Client: The target is glutathione S-transferase from Acetobacteraceae.

Target sequence: MLILRGWIVDERSYAIRLAASLLGIALAEDTDRRAERFGPVLEDETGERAHVGFYDCLSGLATLPRRPWVWPDPSGREMLDWAVDSLERFSAVRRAVLCATRPCDGRTPEILHIYRSLEDRLHDRAMEDGLWLSGPECGFVDVAIFPVAGLARDLGIGMDLYPAIRRFDAGMRRQAGFITMPGIAACH

Starting minibinder: MRSEEDEEDIRVFRRILKREFEDFLRRLGRDDDPEAEAAFDEIIEIIAESGFNISEEEFEELVEEALS

A model of the two together, with the target as the first chain:
């Protein structure tokens, strides 16, 4: 059984929990507040293998046998790299906004660019009658980027300008094994 | 005396949960409840005492208890 060292409000830790739940992978959880700054760590029970950081945790899940999700080939890797980089940058801004001693605006040019990029990529999939960035089915890219959609309110972002993101958010919430975190409430 | 880390965590949880709390009150038709701020403060103290480990179901139960 794998052990996730993460933090309940850290969206990168959440993305690993979400991926595991959608994949039917059992995780033991070990709380580590440092994950808020340094990201999650995924270990096996023996401690002989550790995946340190968000990208490596995702790749660690992909090495497990009998899983429906395929790790992206080199061409699809660009989409995963973009999703991982986007969430890392989102996480740094969200952490700063949430930790600030005075209210501050999370709607930086960098954040707005992430939302525009996500909307454009999802719109392109919708023109091909698809919902998921990973392909015909939900996969690693989708769970890596989903917290950007689900936690938008923490940065003051509304979905009125982002209909493709809104549709993606609803689609993820309907997946069997969807889980919540503080800031991402369950659908009804 | 709270540590600086605990005060930061409280700020984080207040910011995340305030909107969820207000949304939940609105769904209950109680968004103008005069006890709402005190109830929210109490809920945050309970969360802090539990080590900041709470599910959405536990949060909703705390809200209903604080407003009963």
């Amino acid at each position: 059984m794998l052990i996730l060292r993460g933090w309940i409000v850290d969206e990168r830790s959440y993305a690993i929990r979400l991926a595991a739940s959608l994949l039917g992978i059992a995780l033991a959880e070990d709380t580590d507040r440092r994950a808020e700054r340094f990201g999650p760590v995924l270990e096996d029970e023996t401690g002989e293998r550790a995946h340190v950081g968000f990208y490596d945790c995702l790749s660690g899940l992909a090495t497990l046998p009998r899983r429906p999700w395929v790790w992206p080939d080199p061409s699809g890797r660009e989409m995963l790299d973009w999703a991982v980089d986007s969430l890392e940058r989102f996480s740094a801004v969200r952490r700063a906004v949430l930790c600030a001693t005075r209210p501050c605006d999370g709607r930086t040019p960098e954040i707005l660019h992430i939302y525009r990029s996500l909307e454009d990529r999802l719109h392109d999939r919708a023109m091909e009658d698809g919902l998921w960035l990973s392909g015909p089915e939900c996969g690693f890219v989708d769970v890596a980027i989903f917290p950007v959609a689900g936690l938008a309110r923490d940065l003051g972002i509304g979905m009125d300008l982002y209909p493709a993101i809104r549709r993606f958010d609803a689609g993820m919430r309907r997946q069997a094994g969807f889980i919540t975190m503080p800031g991402i409430a369950a659908c009804h | 005396m709270r540590s600086e880390e605990d005060e930061e965590d409280i700020r984080v949880f207040r910011r995340i949960l305030k909107r969820e709390f207000e949304d939940f009150l609105r769904r209950l038709g109680r968004d103008d409840d005069p006890e709402a701020e005190a109830a929210f403060d109490e809920i945050i103290e309970i969360i802090a005492e539990s080590g900041f480990n709470i599910s959405e179901e536990e949060f909703e139960e705390l809200v209903e208890e604080a407003l009963s």

Consultant: All structures and effects on binding here are computed predictions, not measurements.

Client: What do the binder changes V12->Y, L17->F and E56->L do?

Consultant: Computed binding goes up, and this becomes the working design. In helix 1, V12 touches only target L98 and C99, while tyrosine also reaches W7, V9, E36 and R95 and hydrogen-bonds to R94. F17 meets target I8, V9 and P182, where leucine had no steady contact. In helix 3, position 56 trades target A185 and A186 for P182. Burying more nonpolar surface probably helps, though the changes share the credit.

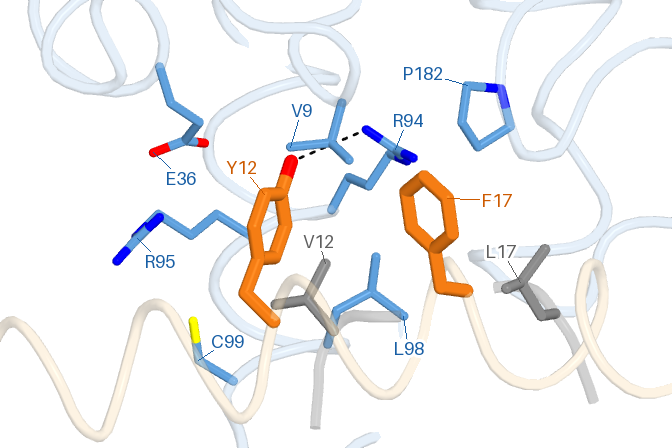
V12->Y and L17->F near target V9, R94, L98 and P182, with old side chains gray, new ones orange and target residues blue. The close-ups each come from a single predicted structure, whose polar contacts are dashed; the text goes by what most predictions agree on, which may be fewer bonds.

Client: And Y12->F, I16->A, F17->L and D33->T?

Consultant: It ranks about the same, so the working design stays. F12 keeps the ring contacts without the hydrogen bond to target R94. The smaller A16 retains only target V9, and L17 only P182. Binder loop position 33 makes no steady contact. Gains and losses may cancel.

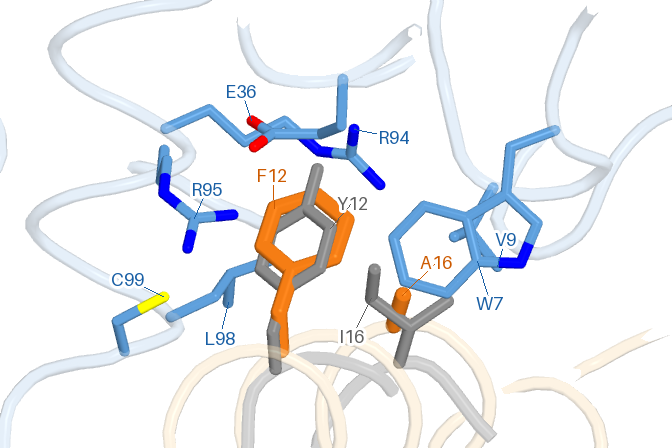
Y12->F and I16->A beside target W7, V9, R94 and L98.

Client: What about D9->Y with R11->Y?

Consultant: The modelled interaction gets much weaker. In helix 1, D9 forms salt bridges with target R33, R37 and R95, which neutral tyrosine cannot replace. R11 hydrogen-bonds to the target's C99 backbone, whereas Y11 merely grazes L98. Either loss could be responsible.

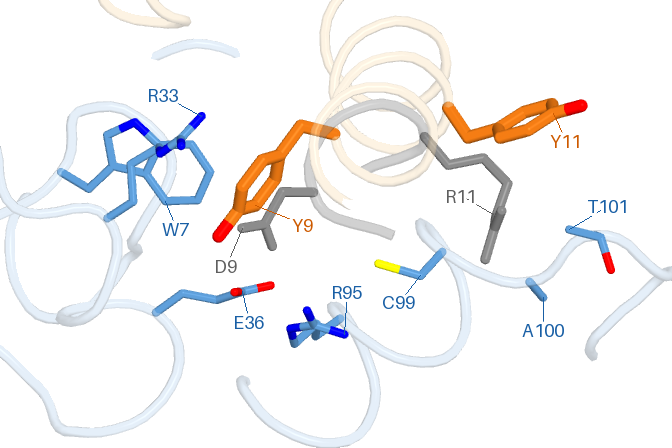
D9->Y and R11->Y near target R33, R95 and C99.

Client: How do Y12->V, I16->V, K18->E and L56->P fare?

Consultant: That combination ranks worse. V12 gives up target V9, E36, R95 and the bond to R94. V16 and P56 keep their predecessors' partners, and binder position 18 has none, so the missing ring is the likeliest cause.

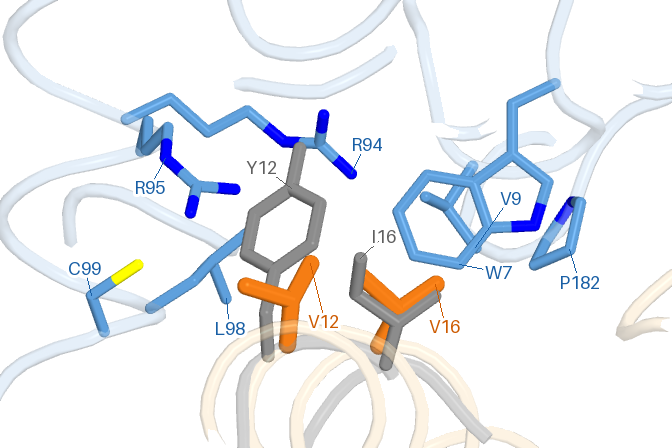
Y12->V and I16->V among target V9, R94, R95 and L98.

Client: Suppose the changes are R15->K, D23->V and F52->D?

Consultant: Computed binding drops sharply, and the binder cannot be placed reliably, so the new contacts are unknown. Beforehand, R15 in helix 1 hydrogen-bonds to the target backbone at L98 and A100, loop residue F52 rests against target W7 and R33, and D23 has no steady partner. Lysine may bridge those backbone groups poorly, and aspartate offers no ring.

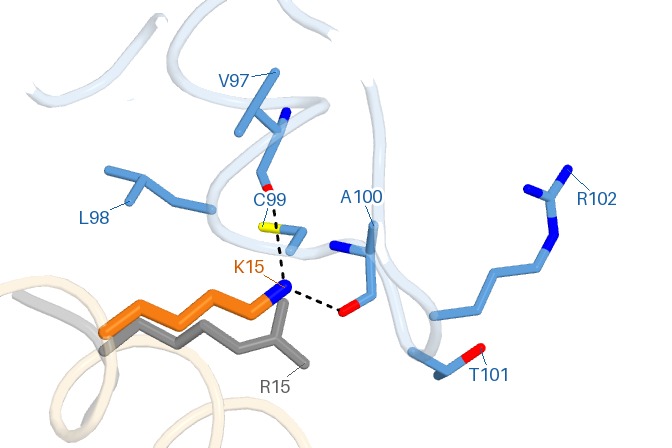
R15->K beside target L98, C99 and A100.

Client: What happens with F17->L and I44->L?

Consultant: The design ranks far worse. L17 loses target I8, V9 and P182, while position 44 in helix 2 has no steady contact either way. That suggests the ring matters, although the second trial tolerates leucine alongside different changes.

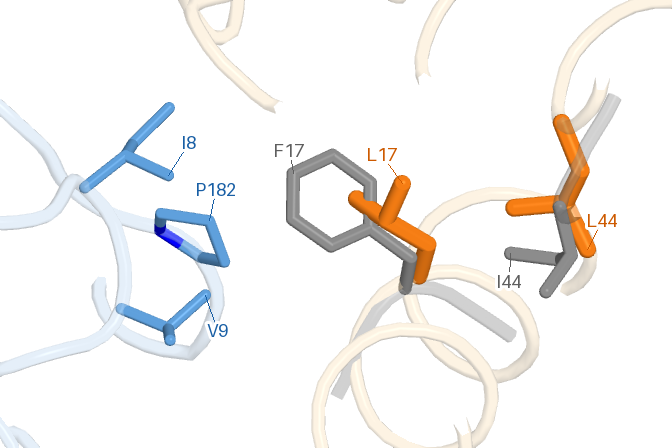
F17->L and I44->L, with target I8, V9 and P182.

Client: And F17->A with R27->I?

Consultant: Computed binding falls steeply. Alanine loses the same nonpolar patch, and binder L56 leaves target P182. Binder position 27 makes no steady contact, which again points to F17.

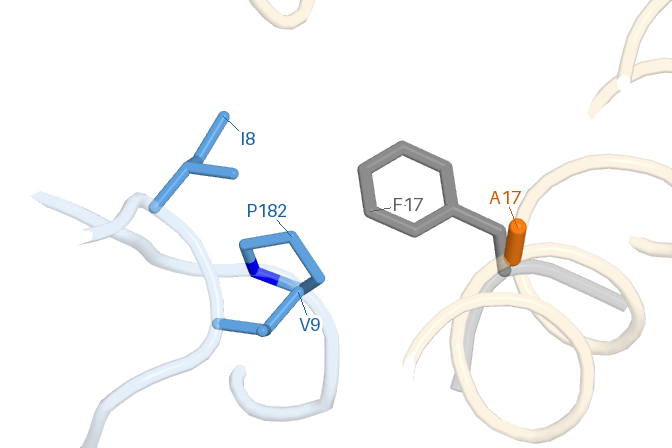
F17->A facing target I8, V9 and P182.

Client: How about I16->A, D33->T, N53->A and I54->V?

Consultant: The modelled interaction gets stronger, and all four enter the working design. A16 keeps target V9 but releases L98 and P182. In the binder's loops, A53 loses a hydrogen bond to target T31, V54 still skims I8, and T33 has no steady partner. Meanwhile Y12 gains a hydrogen bond to the target's V9 backbone, and L56 reaches target I8 and T180. Smaller side chains may let the binder settle more snugly.

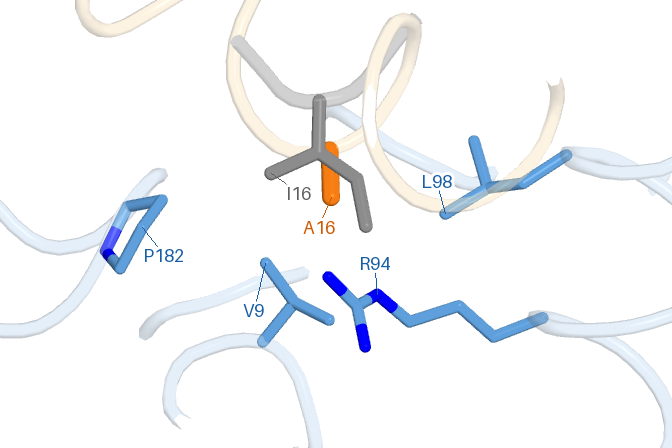
I16->A near target V9, L98 and P182.

Client: What comes of E5->D and A16->L?

Consultant: They rank much worse. In helix 1, the shorter D5 loses the salt bridge to target R37. L16 adds target L98, but binder L56 slips off target I8. Lost reach at 5 or extra bulk at 16 could explain it.

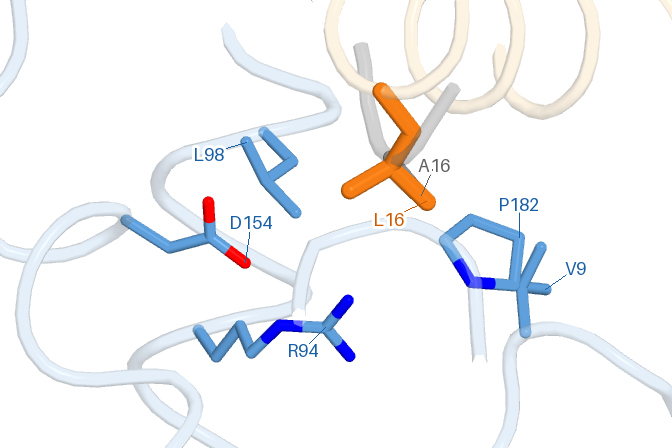
A16->L beside target V9, R94 and L98.

Client: And E20->P with V54->T?

Consultant: Computed binding goes down a long way. E20 brushes target M181, P182 and G183, proline sits against P182, and position 54 still skims target I8. Elsewhere, D9 loses its bridge to target R95 and Y12 leaves target W7. Proline lacks a backbone hydrogen-bond donor and may distort helix 1.

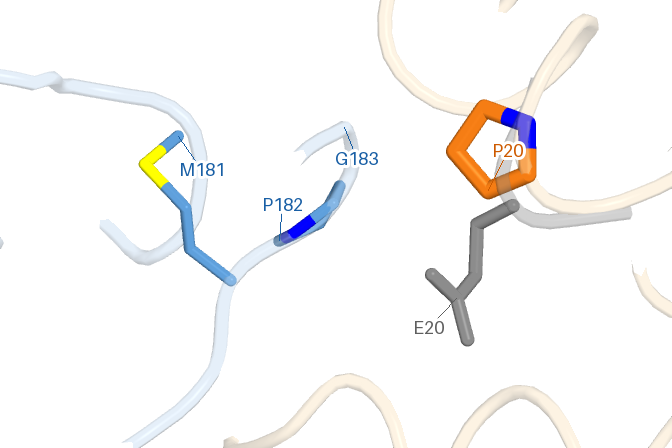
E20->P near target M181, P182 and G183.

Client: What do R15->L and L56->V give?

Consultant: A weaker modelled interaction. L15 still touches target L98, but its side chain cannot hydrogen-bond to the backbone there or at A100. L56 lies against target I8, T180, M181 and P182, while the shorter valine only grazes I8 and P182. Both losses plausibly contribute.

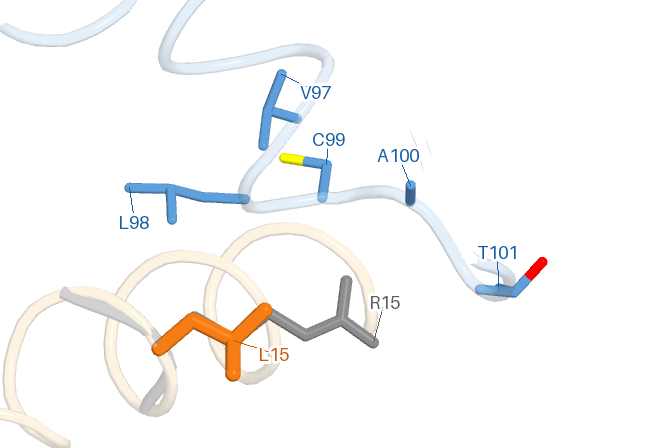
R15->L beside target L98 and A100.

Client: How does R11->D with L56->Y turn out?

Consultant: It ranks far worse, with no dependable placement to inspect. Aspartate cannot donate R11's hydrogen bond to the target's C99 backbone, and tyrosine may be too large for leucine's spot by target I8 and P182. Both explanations are inferences.

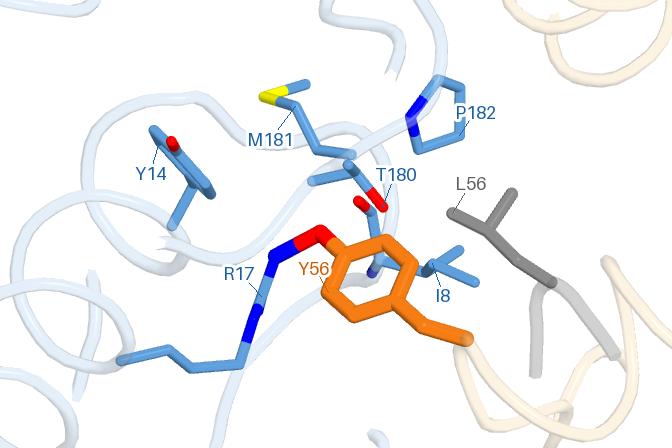
L56->Y among target I8, T180, M181 and P182.

Client: What about Y12->V and V54->F?

Consultant: The modelled interaction weakens greatly. V12 loses the hydrogen bonds to target V9 and R94, along with contact with E36 and R95. F54 hardly reaches target I8, just like valine, so suspicion falls on position 12.

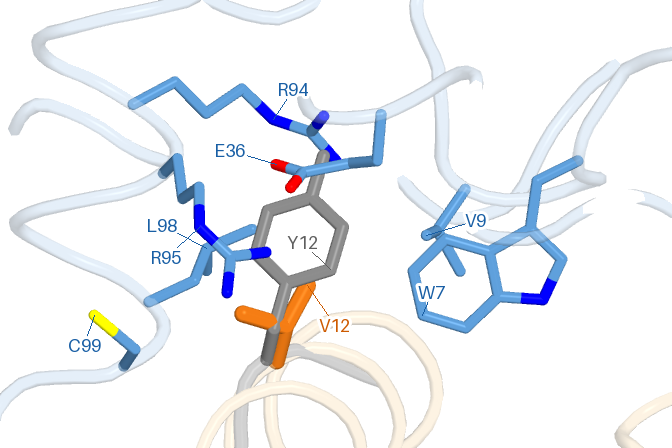
Y12->V near target V9, E36, R94 and R95.

Client: And F13->H with R15->F?

Consultant: Computed binding plunges, leaving the binder's position uncertain. F13 in helix 1 covers target W7, I8 and V9, which may suit polar histidine poorly. Phenylalanine at 15 cannot supply arginine's hydrogen bonds to the target backbone.

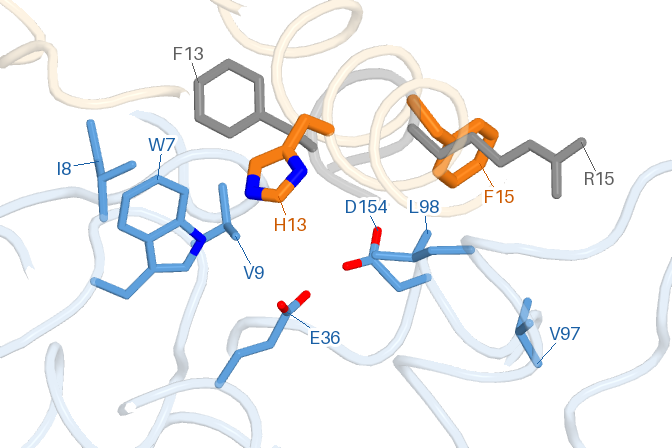
F13->H and R15->F beside target W7, I8, V9 and L98.

Client: What follows from F13->M and F24->I?

Consultant: The pair ranks better and joins the working design. M13 keeps only target W7, and binder position 24 has no steady contact before or after. Y12 now also leans on target R94, and F52 gains a backbone hydrogen bond to target W7. Flexible methionine may ease the fit, but the changed residues' own contacts don't explain the gain.

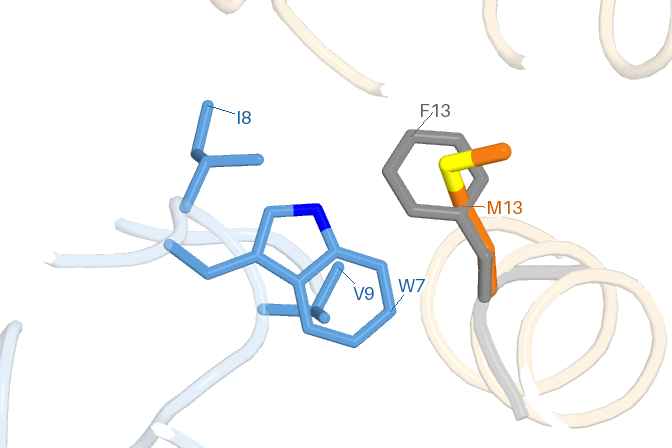
F13->M facing target W7, I8 and V9.

Client: How do E5->D, Y12->R, F17->Y and A53->Q do?

Consultant: Computed binding goes down. R12 makes a salt bridge with target E36, and Q53 hydrogen-bonds to target I8 and T31. However, Y12's hydrogen bonds vanish, Y17 keeps only target P182, and binder positions 5, 8 and 9 lose bridges to target R37 or R95. The new polar contacts apparently fail to compensate.

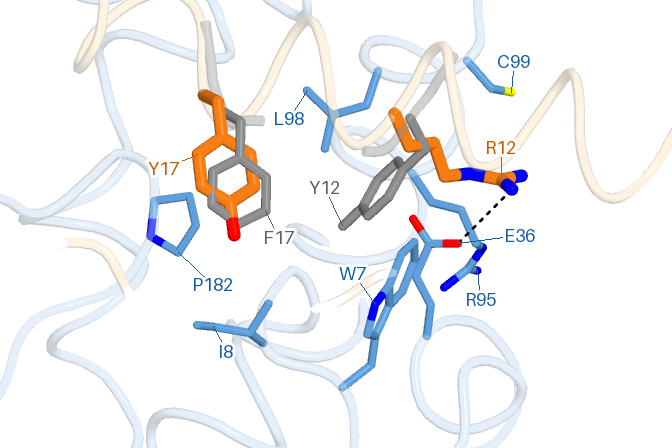
Y12->R and F17->Y near target I8, E36, R95 and P182.

Client: And E5->L, R11->K, F52->R and V54->L?

Consultant: The modelled interaction becomes far weaker, and no trustworthy arrangement emerges. The changes remove E5's charge beside target R37, shorten the donor to target C99, and replace F52's ring with a positive charge near target R33. V54 had little contact to lose. No single cause can be identified.

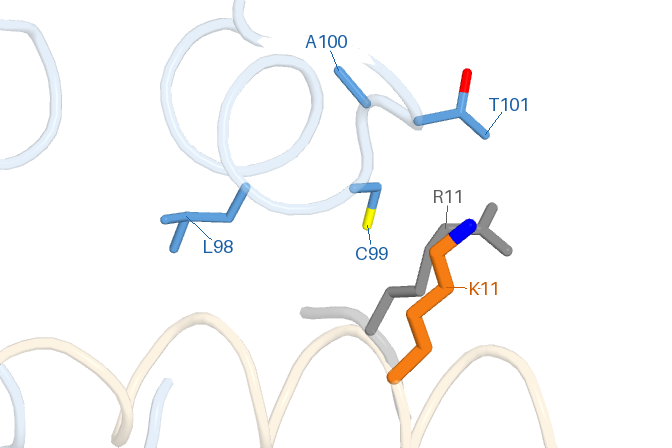
R11->K beside target C99 and T101.

Client: Which design is best overall?

Consultant: The one from the F13->M and F24->I trial, whose predicted binding ranks far better than the start. It also carries V12->Y, I16->A, L17->F, D33->T, N53->A, I54->V and E56->L.

Final sequence: MRSEEDEEDIRYMRRAFKREFEDILRRLGRDDTPEAEAAFDEIIEIIAESGFAVSLEEFEELVEEALS

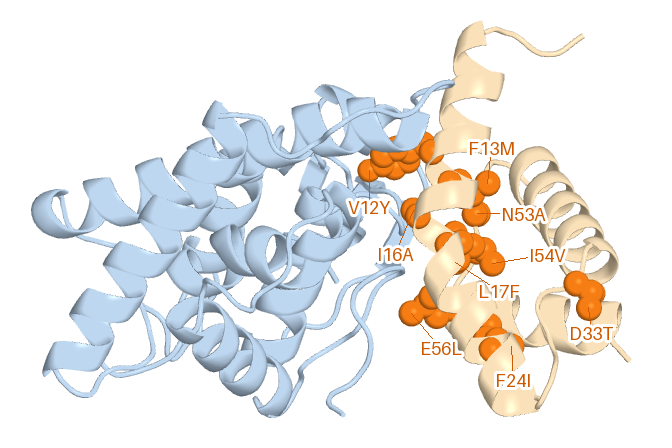
The final complex, with the target pale blue, the binder pale orange and side chains that differ from the start as orange spheres.

Client: So what does this target want from a binder?

Consultant: The predictions favor an interface carried by helix 1. Acidic E5, E8 and D9 meet the target's R33, R37 and R95 cluster, and arginines at 11 and 15 hydrogen-bond to its backbone from L98 to A100. An aromatic ring at 12 spans target W7, V9 and L98, while phenylalanine at 17 covers I8, V9 and P182. Methionine at 13 and alanine at 16 accompany gains. Beyond that helix, binder F52 rests on target W7, and L56 fits by target I8 and P182.

Because changes come in groups, each preference is an inference. The predictions generally disfavor removing the rings at 12, 17 or 52, replacing either arginine even with lysine, shortening E5, neutralizing D9, adding bulk at 16 or 56, and putting proline in helix 1.